Biochemist: How does the starting design sit on its target, the ARID domain of Arabidopsis high mobility group B protein 15?

The target is: VADPRLFMTSLERLHSLLGTKFMVPIIGGRDLDLHKLFVEVTSRGGINKILNERRWKEVTATFVFPPTATNASYVLRKYYFSLLNNYEQIYF

The starting nanobody is: DVQLVESGGGLVQPGGSLRLSCAASGFTYSIAFMGWFRQAPGKEREFIGAIFLRSGTTYYAVSEKGRFTISRDNSKNTLYLQMNSLRPEDTAVYYCAAIVRGGKLNPGDLFHYWGQGTLVTVSS

The predicted pose of the binder on its target:
Amino acid sequence: VADPRLFMTSLERLHSLLGTKFMVPIIGGRDLDLHKLFVEVTSRGGINKILNERRWKEVTATFVFPPTATNASYVLRKYYFSLLNNYEQIYF
Amino acid sequence: DVQLVESGGGLVQPGGSLRLSCAASGFTYSIAFMGWFRQAPGKEREFIGAIFLRSGTTYYAVSEKGRFTISRDNSKNTLYLQMNSLRPEDTAVYYCAAIVRGGKLNPGDLFHYWGQGTLVTVSS
């Protein structure tokens, strides 16, 4: 719901505050759109709800990955937990 | 809205201990994350540590190596900062801050609400 610039700035500052690592992942040769990932997860009620209802593939399907990215769904979920989960728990 | 009031500041000798309190009132159910900061005269506000209210998980600034402990009383909406082995360099105004779910951020801010601060003086 926050605009993309405010989201990215606040996300970076949160990681800096907590001493956790922040970087923009590359999947299949392209930067991962963290704002899109956050919106797709939170519009469905948050990460815990998605996993409890087994709906993670709905989120993955909103992204276009090349065929060479064979584990993209797993990698995407892993990045959500490392980069966005604390932000979700605080702001969503 | 949320109101935060710090208390427990005062004068303490070097090597001493002090426990600060931050009482939260108002829409406290919406508070997700609380933190402690301090600001010495002429210096920038410095992060001390924070706690996720739901999980109880705490984070501390790297510079704070075990002298300060954050805790809270779930029933009282009160955040604590236990400060041990105090040094003159710890002299500052100490602030409590809170993040609320769904709150509106100004650019550059992470926290929605701040207390007015409580002064801690560590005199030699």

Structural biologist: All structures and binding effects here are inferred by computation, not observed. Numbering is sequential along each chain, not an antibody scheme. The binder covers a largely helical surface. Its Phe33 and Phe52 bridge target Leu18 and Ile90, framework Phe37 and Phe47 meet target Leu17, and CDR3 reaches target Leu6, Arg13 and Tyr91.

Biochemist: How does L110V affect the thermodynamic favourability of binding?

Structural biologist: It is predicted to go down. In CDR3, valine keeps leucine's contact with target Arg13 and backbone hydrogen bond to Tyr91, but no longer reaches Ser10 or Leu17. Contacts also shift elsewhere, leaving the cause uncertain.

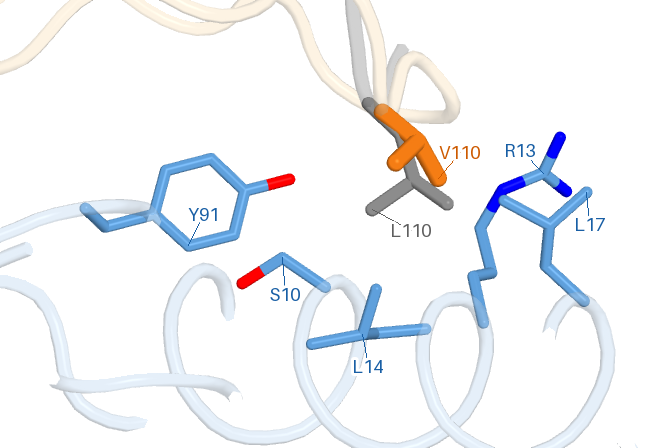
L110V beside target Ser10, Arg13, Leu17 and Tyr91, with the old side chain gray, the new one orange and target residues blue. Dashes in these pictures mark polar contacts in a single prediction; the text counts only contacts that most of the models share.

Biochemist: Is binding impaired by L105M?

Structural biologist: No, predicted binding is preserved. This CDR3 leucine lies against target Leu6 and Tyr91. Methionine adds Val1 and Tyr87 without benefit, so the start remains the running best.

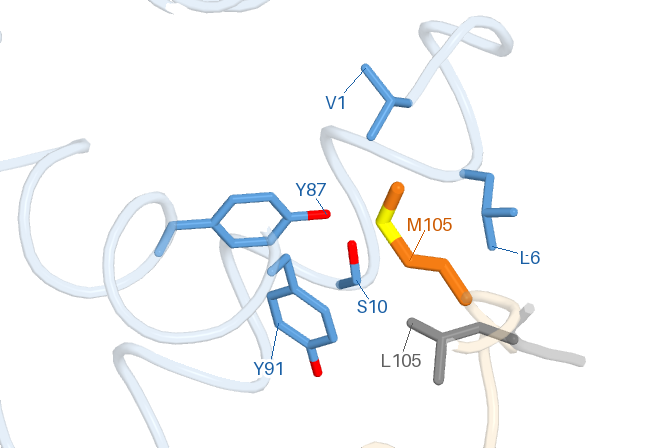
L105M with target Val1, Leu6, Tyr87 and Tyr91.

Biochemist: Is F52T/V100Y/R101Q affinity-enhancing, affinity-reducing or neutral?

Structural biologist: Affinity-reducing, as modelled. CDR2's Phe52 spans target Leu18, Asn86, Gln89 and Ile90, whereas threonine only grazes Ile90. Binder Tyr100 finds no steady partner, and Gln101 hydrogen-bonds to target Phe92's backbone. Losing the ring may be costly, but no mutant isolates it.

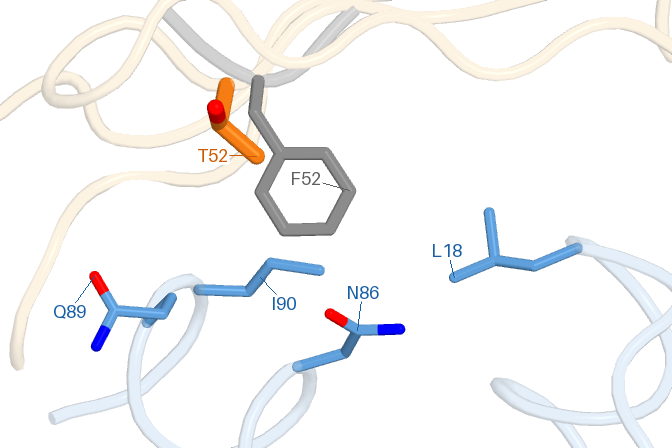
F52T with target Leu18, Asn86, Gln89 and Ile90.

Biochemist: How does favourability respond to F33L?

Structural biologist: It is computed to stay about level. CDR1 gives up packing against target Leu18 and Ile90, while binder Ser55 and Tyr59 gain contacts that may compensate. The mutation is set aside.

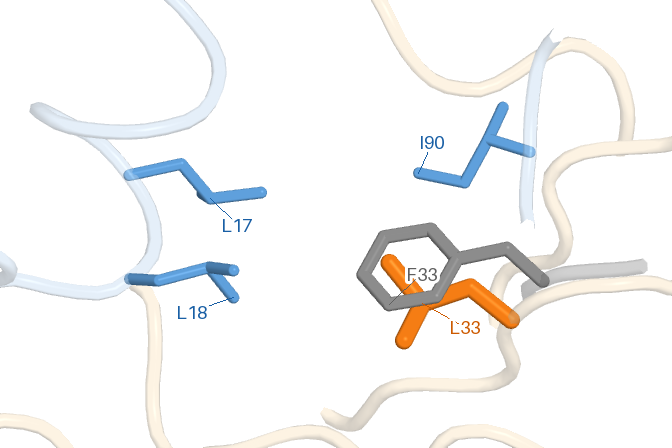
F33L with target Leu17, Leu18 and Ile90.

Biochemist: Does G108D impair binding?

Structural biologist: Not at all; predicted binding is enhanced, making this the running best. Both residues hydrogen-bond to target Arg13 through their backbone. Aspartate may complement arginine's positive charge or restrain CDR3, though no salt bridge appears in this model.

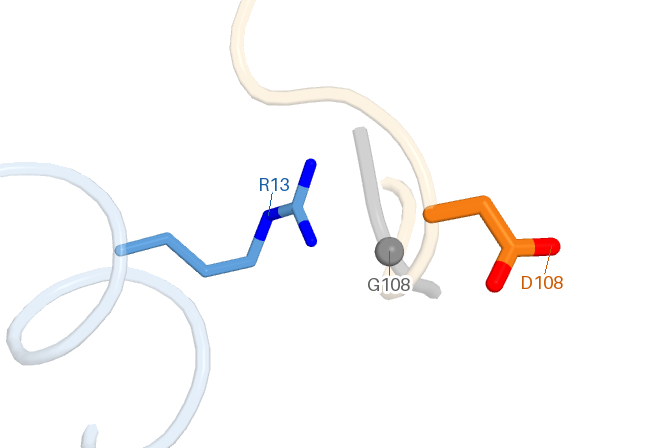
G108D with target Arg13.

Biochemist: How would you classify F33L with Asp108 in place?

Structural biologist: As reducing predicted affinity. Leucine again loses target Leu18 and only brushes Ile90. This time binder Ser55 gains no hydrogen bond and Arg101 leaves target Phe92, so compensation may be poorer, despite a salt bridge from Asp108 to target Arg13.

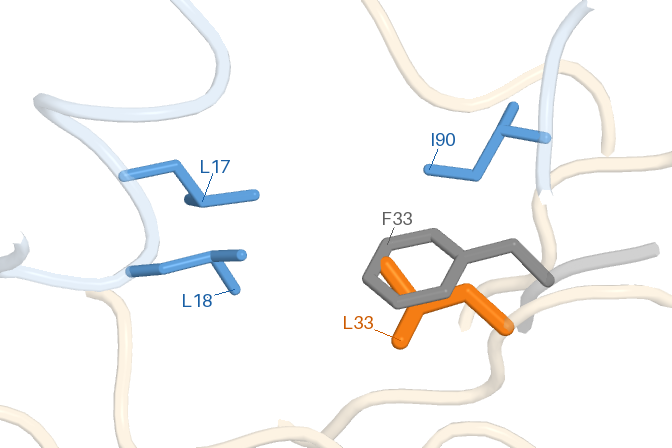
F33L beside target Leu17, Leu18 and Ile90.

Biochemist: What does R54Y/S55T/Y59I do to favourability?

Structural biologist: It is essentially unaffected in the prediction, and the mutant is dropped. In CDR2, Ile59 retains target Leu18 but lacks tyrosine's hydroxyl for bonding to Asn86. Binder positions 54 and 55 scarcely engage the target before or after.

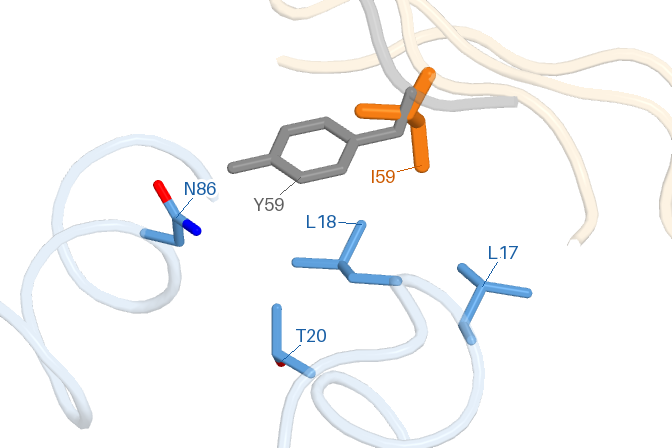
Y59I with target Leu17, Leu18, Thr20 and Asn86.

Biochemist: Does V100S weaken binding?

Structural biologist: No, it is expected to hold. This CDR3 valine has no stable target contact, and serine merely skims target Ile90, suggesting a peripheral position. Valine stays.

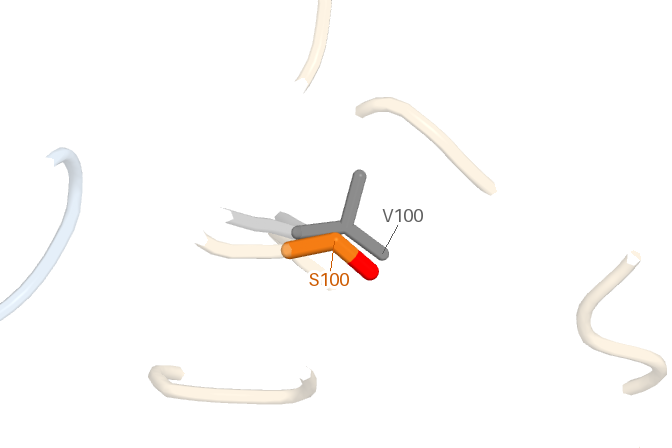
V100S, with no target residue near enough to draw.

Biochemist: Which class does L110Q fall into?

Structural biologist: Neutral, by prediction, so leucine stays. Glutamine keeps target Arg13 but loses Ser10, Leu14 and the bond to Tyr91. New contacts from binder Phe33, Leu105 and Asn106 may offset that.

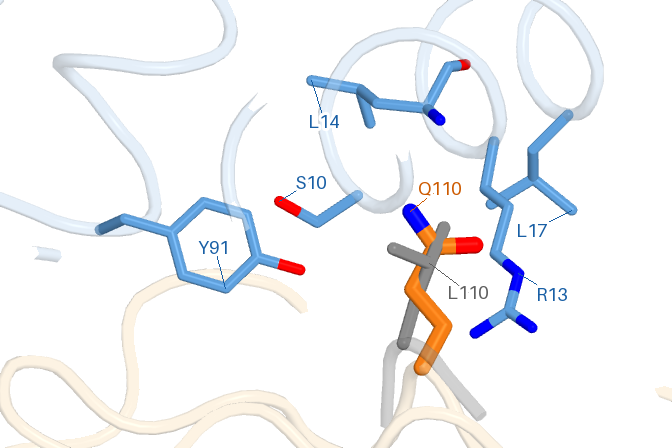
L110Q with target Ser10, Arg13, Leu14 and Tyr91.

Biochemist: How does F33L/G103S/D108G affect favourability?

Structural biologist: It falls in the model. Binder Leu33 loses the ring's packing against target Leu18 and Ile90, while Ser103 hardly reaches target Tyr91. Gly108 keeps the backbone bond to target Arg13 but undoes an earlier gain. Their separate costs are unresolved.

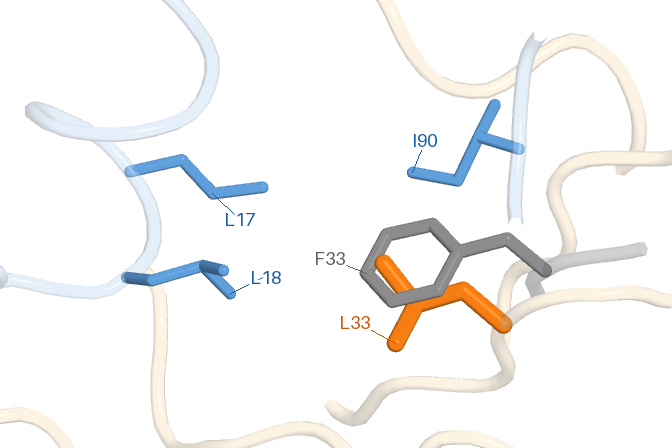
F33L near target Leu17, Leu18 and Ile90.

Biochemist: Is binding impaired by L105P?

Structural biologist: No, it is predicted to strengthen, and proline joins Asp108 in the running best. It keeps target Ser10 and Tyr91 and trades Leu6 for Val1, while binder Lys104 takes over Leu6. Proline's ring restricts the backbone, perhaps holding CDR3 in a suitable shape.

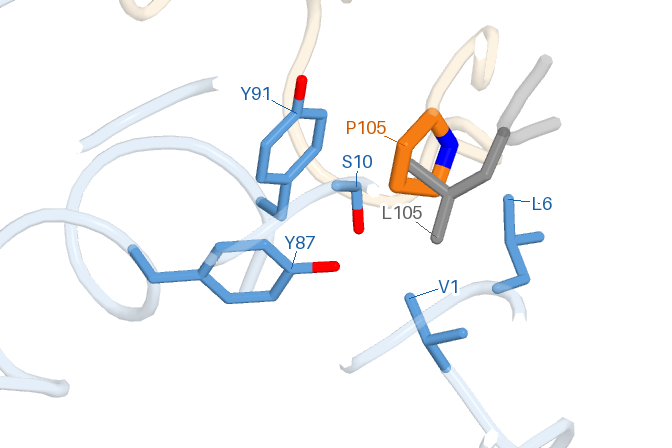
L105P with target Val1, Leu6, Ser10 and Tyr91.

Biochemist: How would you classify F33L/L110V/H112E?

Structural biologist: Strongly affinity-enhancing in the prediction, and it becomes the running best. Leu33 keeps target Ile90. Val110 retains target Arg13, Leu14 and Leu17, losing Ser10 and the bond to Tyr91, and Glu112 gives up histidine's contact with that tyrosine. Binder Gly102 switches its backbone hydrogen bond from target Tyr91 to Ile90. Since F33L and L110V never helped alone, the trio may reseat CDR3 together, but no single mutation can take the credit.

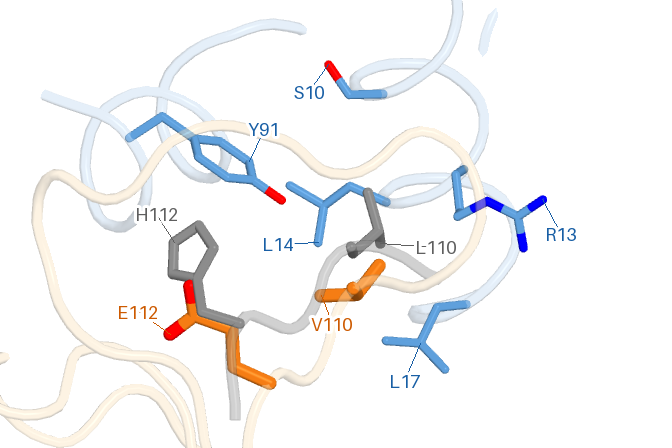
L110V/H112E with target Arg13, Leu14, Leu17 and Tyr91.

Biochemist: Does N106S change favourability?

Structural biologist: Not appreciably, as computed. Asparagine grazes target Arg13, and serine grazes Leu6 and Ser10, so neither seems to contribute much. Asparagine stays.

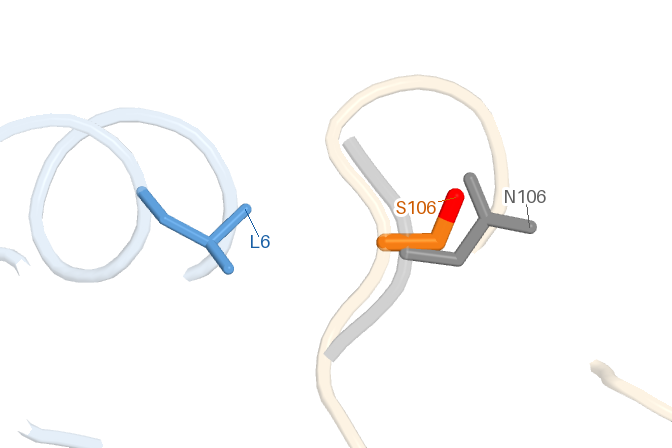
N106S with target Leu6.

Biochemist: Does V100N/G103V/P105W impair binding?

Structural biologist: Yes, predicted binding is impaired. Binder positions 100 and 103 remain marginal. Tryptophan exchanges target Val1 for Thr9 and Arg13, while binder Leu33 and Ile99 lose target Ile90 and Tyr91, respectively. Added bulk or lost rigidity may disturb the fit, though the mutations are not separated.

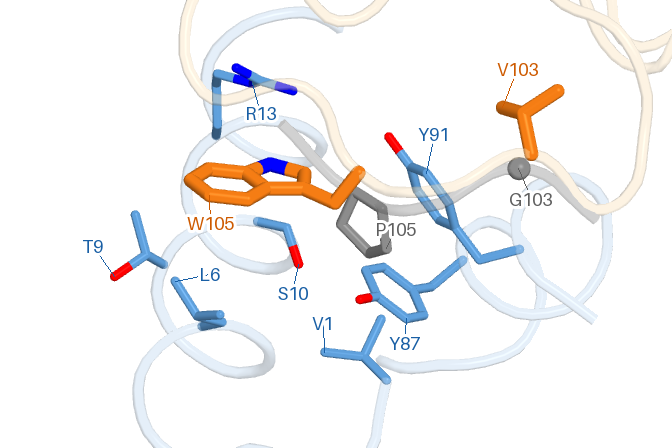
G103V/P105W with target Leu6, Thr9, Arg13 and Tyr91.

Biochemist: Where does Y59T/G103V/P107Q belong?

Structural biologist: Among the mutants expected to reduce affinity. Thr59 gains a bond to target Leu18's backbone but loses Thr20 and Asn86. Gln107 loses target Leu6, while Val103 settles against target Tyr91. The losses may jointly outweigh the gains.

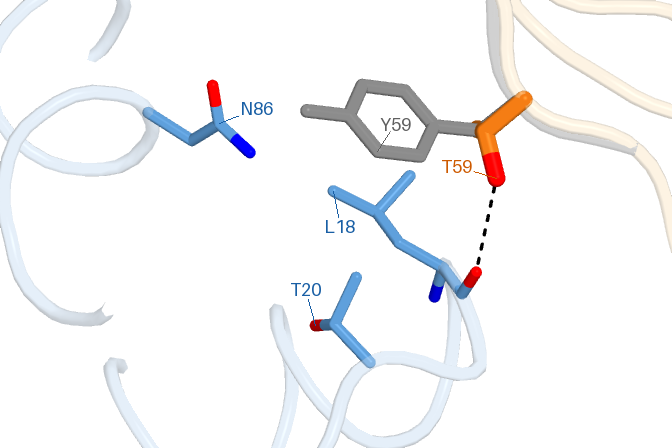
Y59T with target Leu18, Thr20 and Asn86.

Biochemist: What happens to favourability with G102F/K104L/D108E?

Structural biologist: It is computed to drop. The backbone bonds to target Ile90 and Arg13 survive, Phe102 adds target Phe92, and binder position 104 stays peripheral. The contacts don't explain this result.

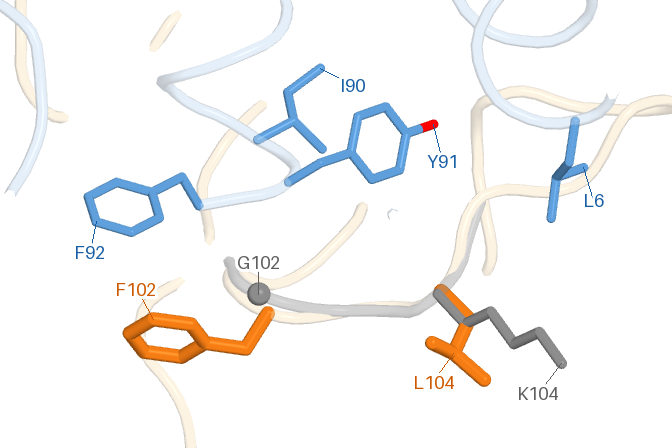
G102F/K104L with target Leu6, Ile90, Tyr91 and Phe92.

Biochemist: Does the reversion P105L impair binding?

Structural biologist: Yes, in the model. Leucine keeps target Leu6 and Tyr91 but swaps Val1 and Ser10 for Ala2. Proline is thus preferred in two backgrounds, consistent with a role in shaping the loop.

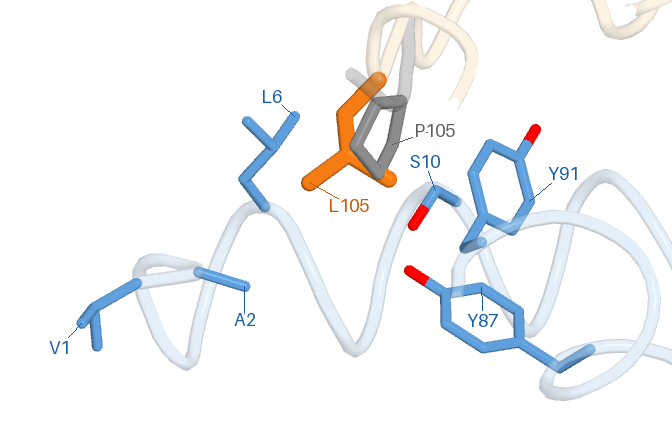
P105L with target Val1, Ala2, Leu6, Ser10 and Tyr91.

Biochemist: How would you classify V110L?

Structural biologist: Affinity-reducing, by prediction. Leucine keeps target Arg13 and Leu17 but loses Leu14, and binder Ile99 leaves target Tyr91. The starting design preferred leucine, so the best size apparently depends on the surrounding residues.

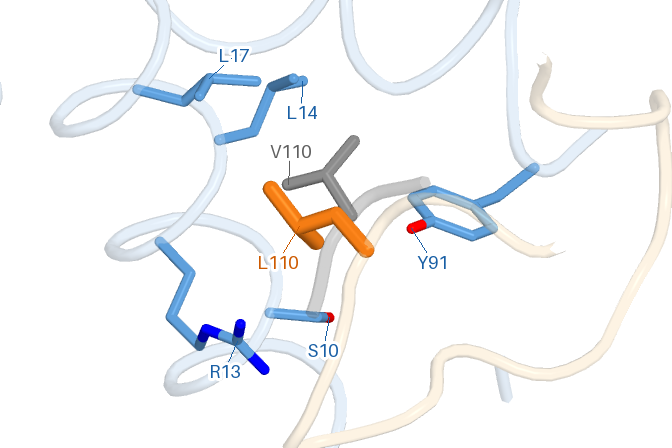
V110L with target Arg13, Leu14, Leu17 and Tyr91.

Biochemist: Which design comes out best overall?

Structural biologist: F33L/L105P/G108D/L110V/H112E, with a confidently modelled interface and far better predicted binding than the start. Its sequence is: DVQLVESGGGLVQPGGSLRLSCAASGFTYSIALMGWFRQAPGKEREFIGAIFLRSGTTYYAVSEKGRFTISRDNSKNTLYLQMNSLRPEDTAVYYCAAIVRGGKPNPDDVFEYWGQGTLVTVSS

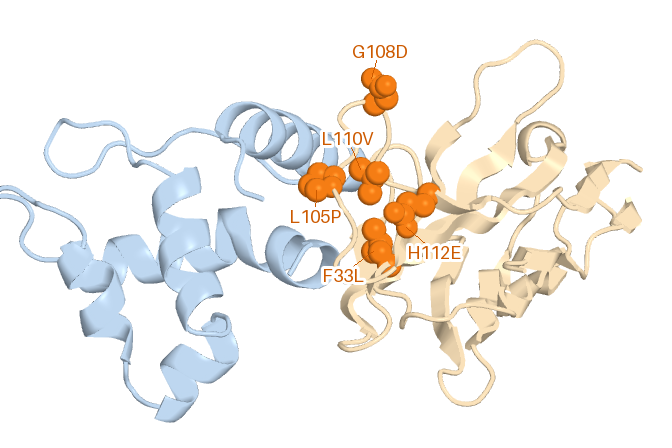
The final complex, target pale blue and binder pale orange, with side chains that differ from the start as orange spheres.

Biochemist: What does this target want from a binder?

Structural biologist: The predictions favour hydrophobic cover for target Leu17, Leu18, Ile90 and Tyr91, supplied by binder Phe37, Phe47, Phe52, Tyr59 and Phe111, with aliphatic Leu33 and Ile99. In CDR3 they favour proline at 105, aspartate at 108 near target Arg13, and backbone hydrogen bonds to target Arg13 and Ile90. Binder Leu33, Val110 and Glu112 are favoured as a set.

They argue against introducing F33L or L110V alone and, less certainly because other mutations came along, against threonine at 52 or 59 and bulky aromatics at 102 or 105. Extra contacts alone do not reliably improve predicted binding; how the CDR3 residues fit together seems to matter more.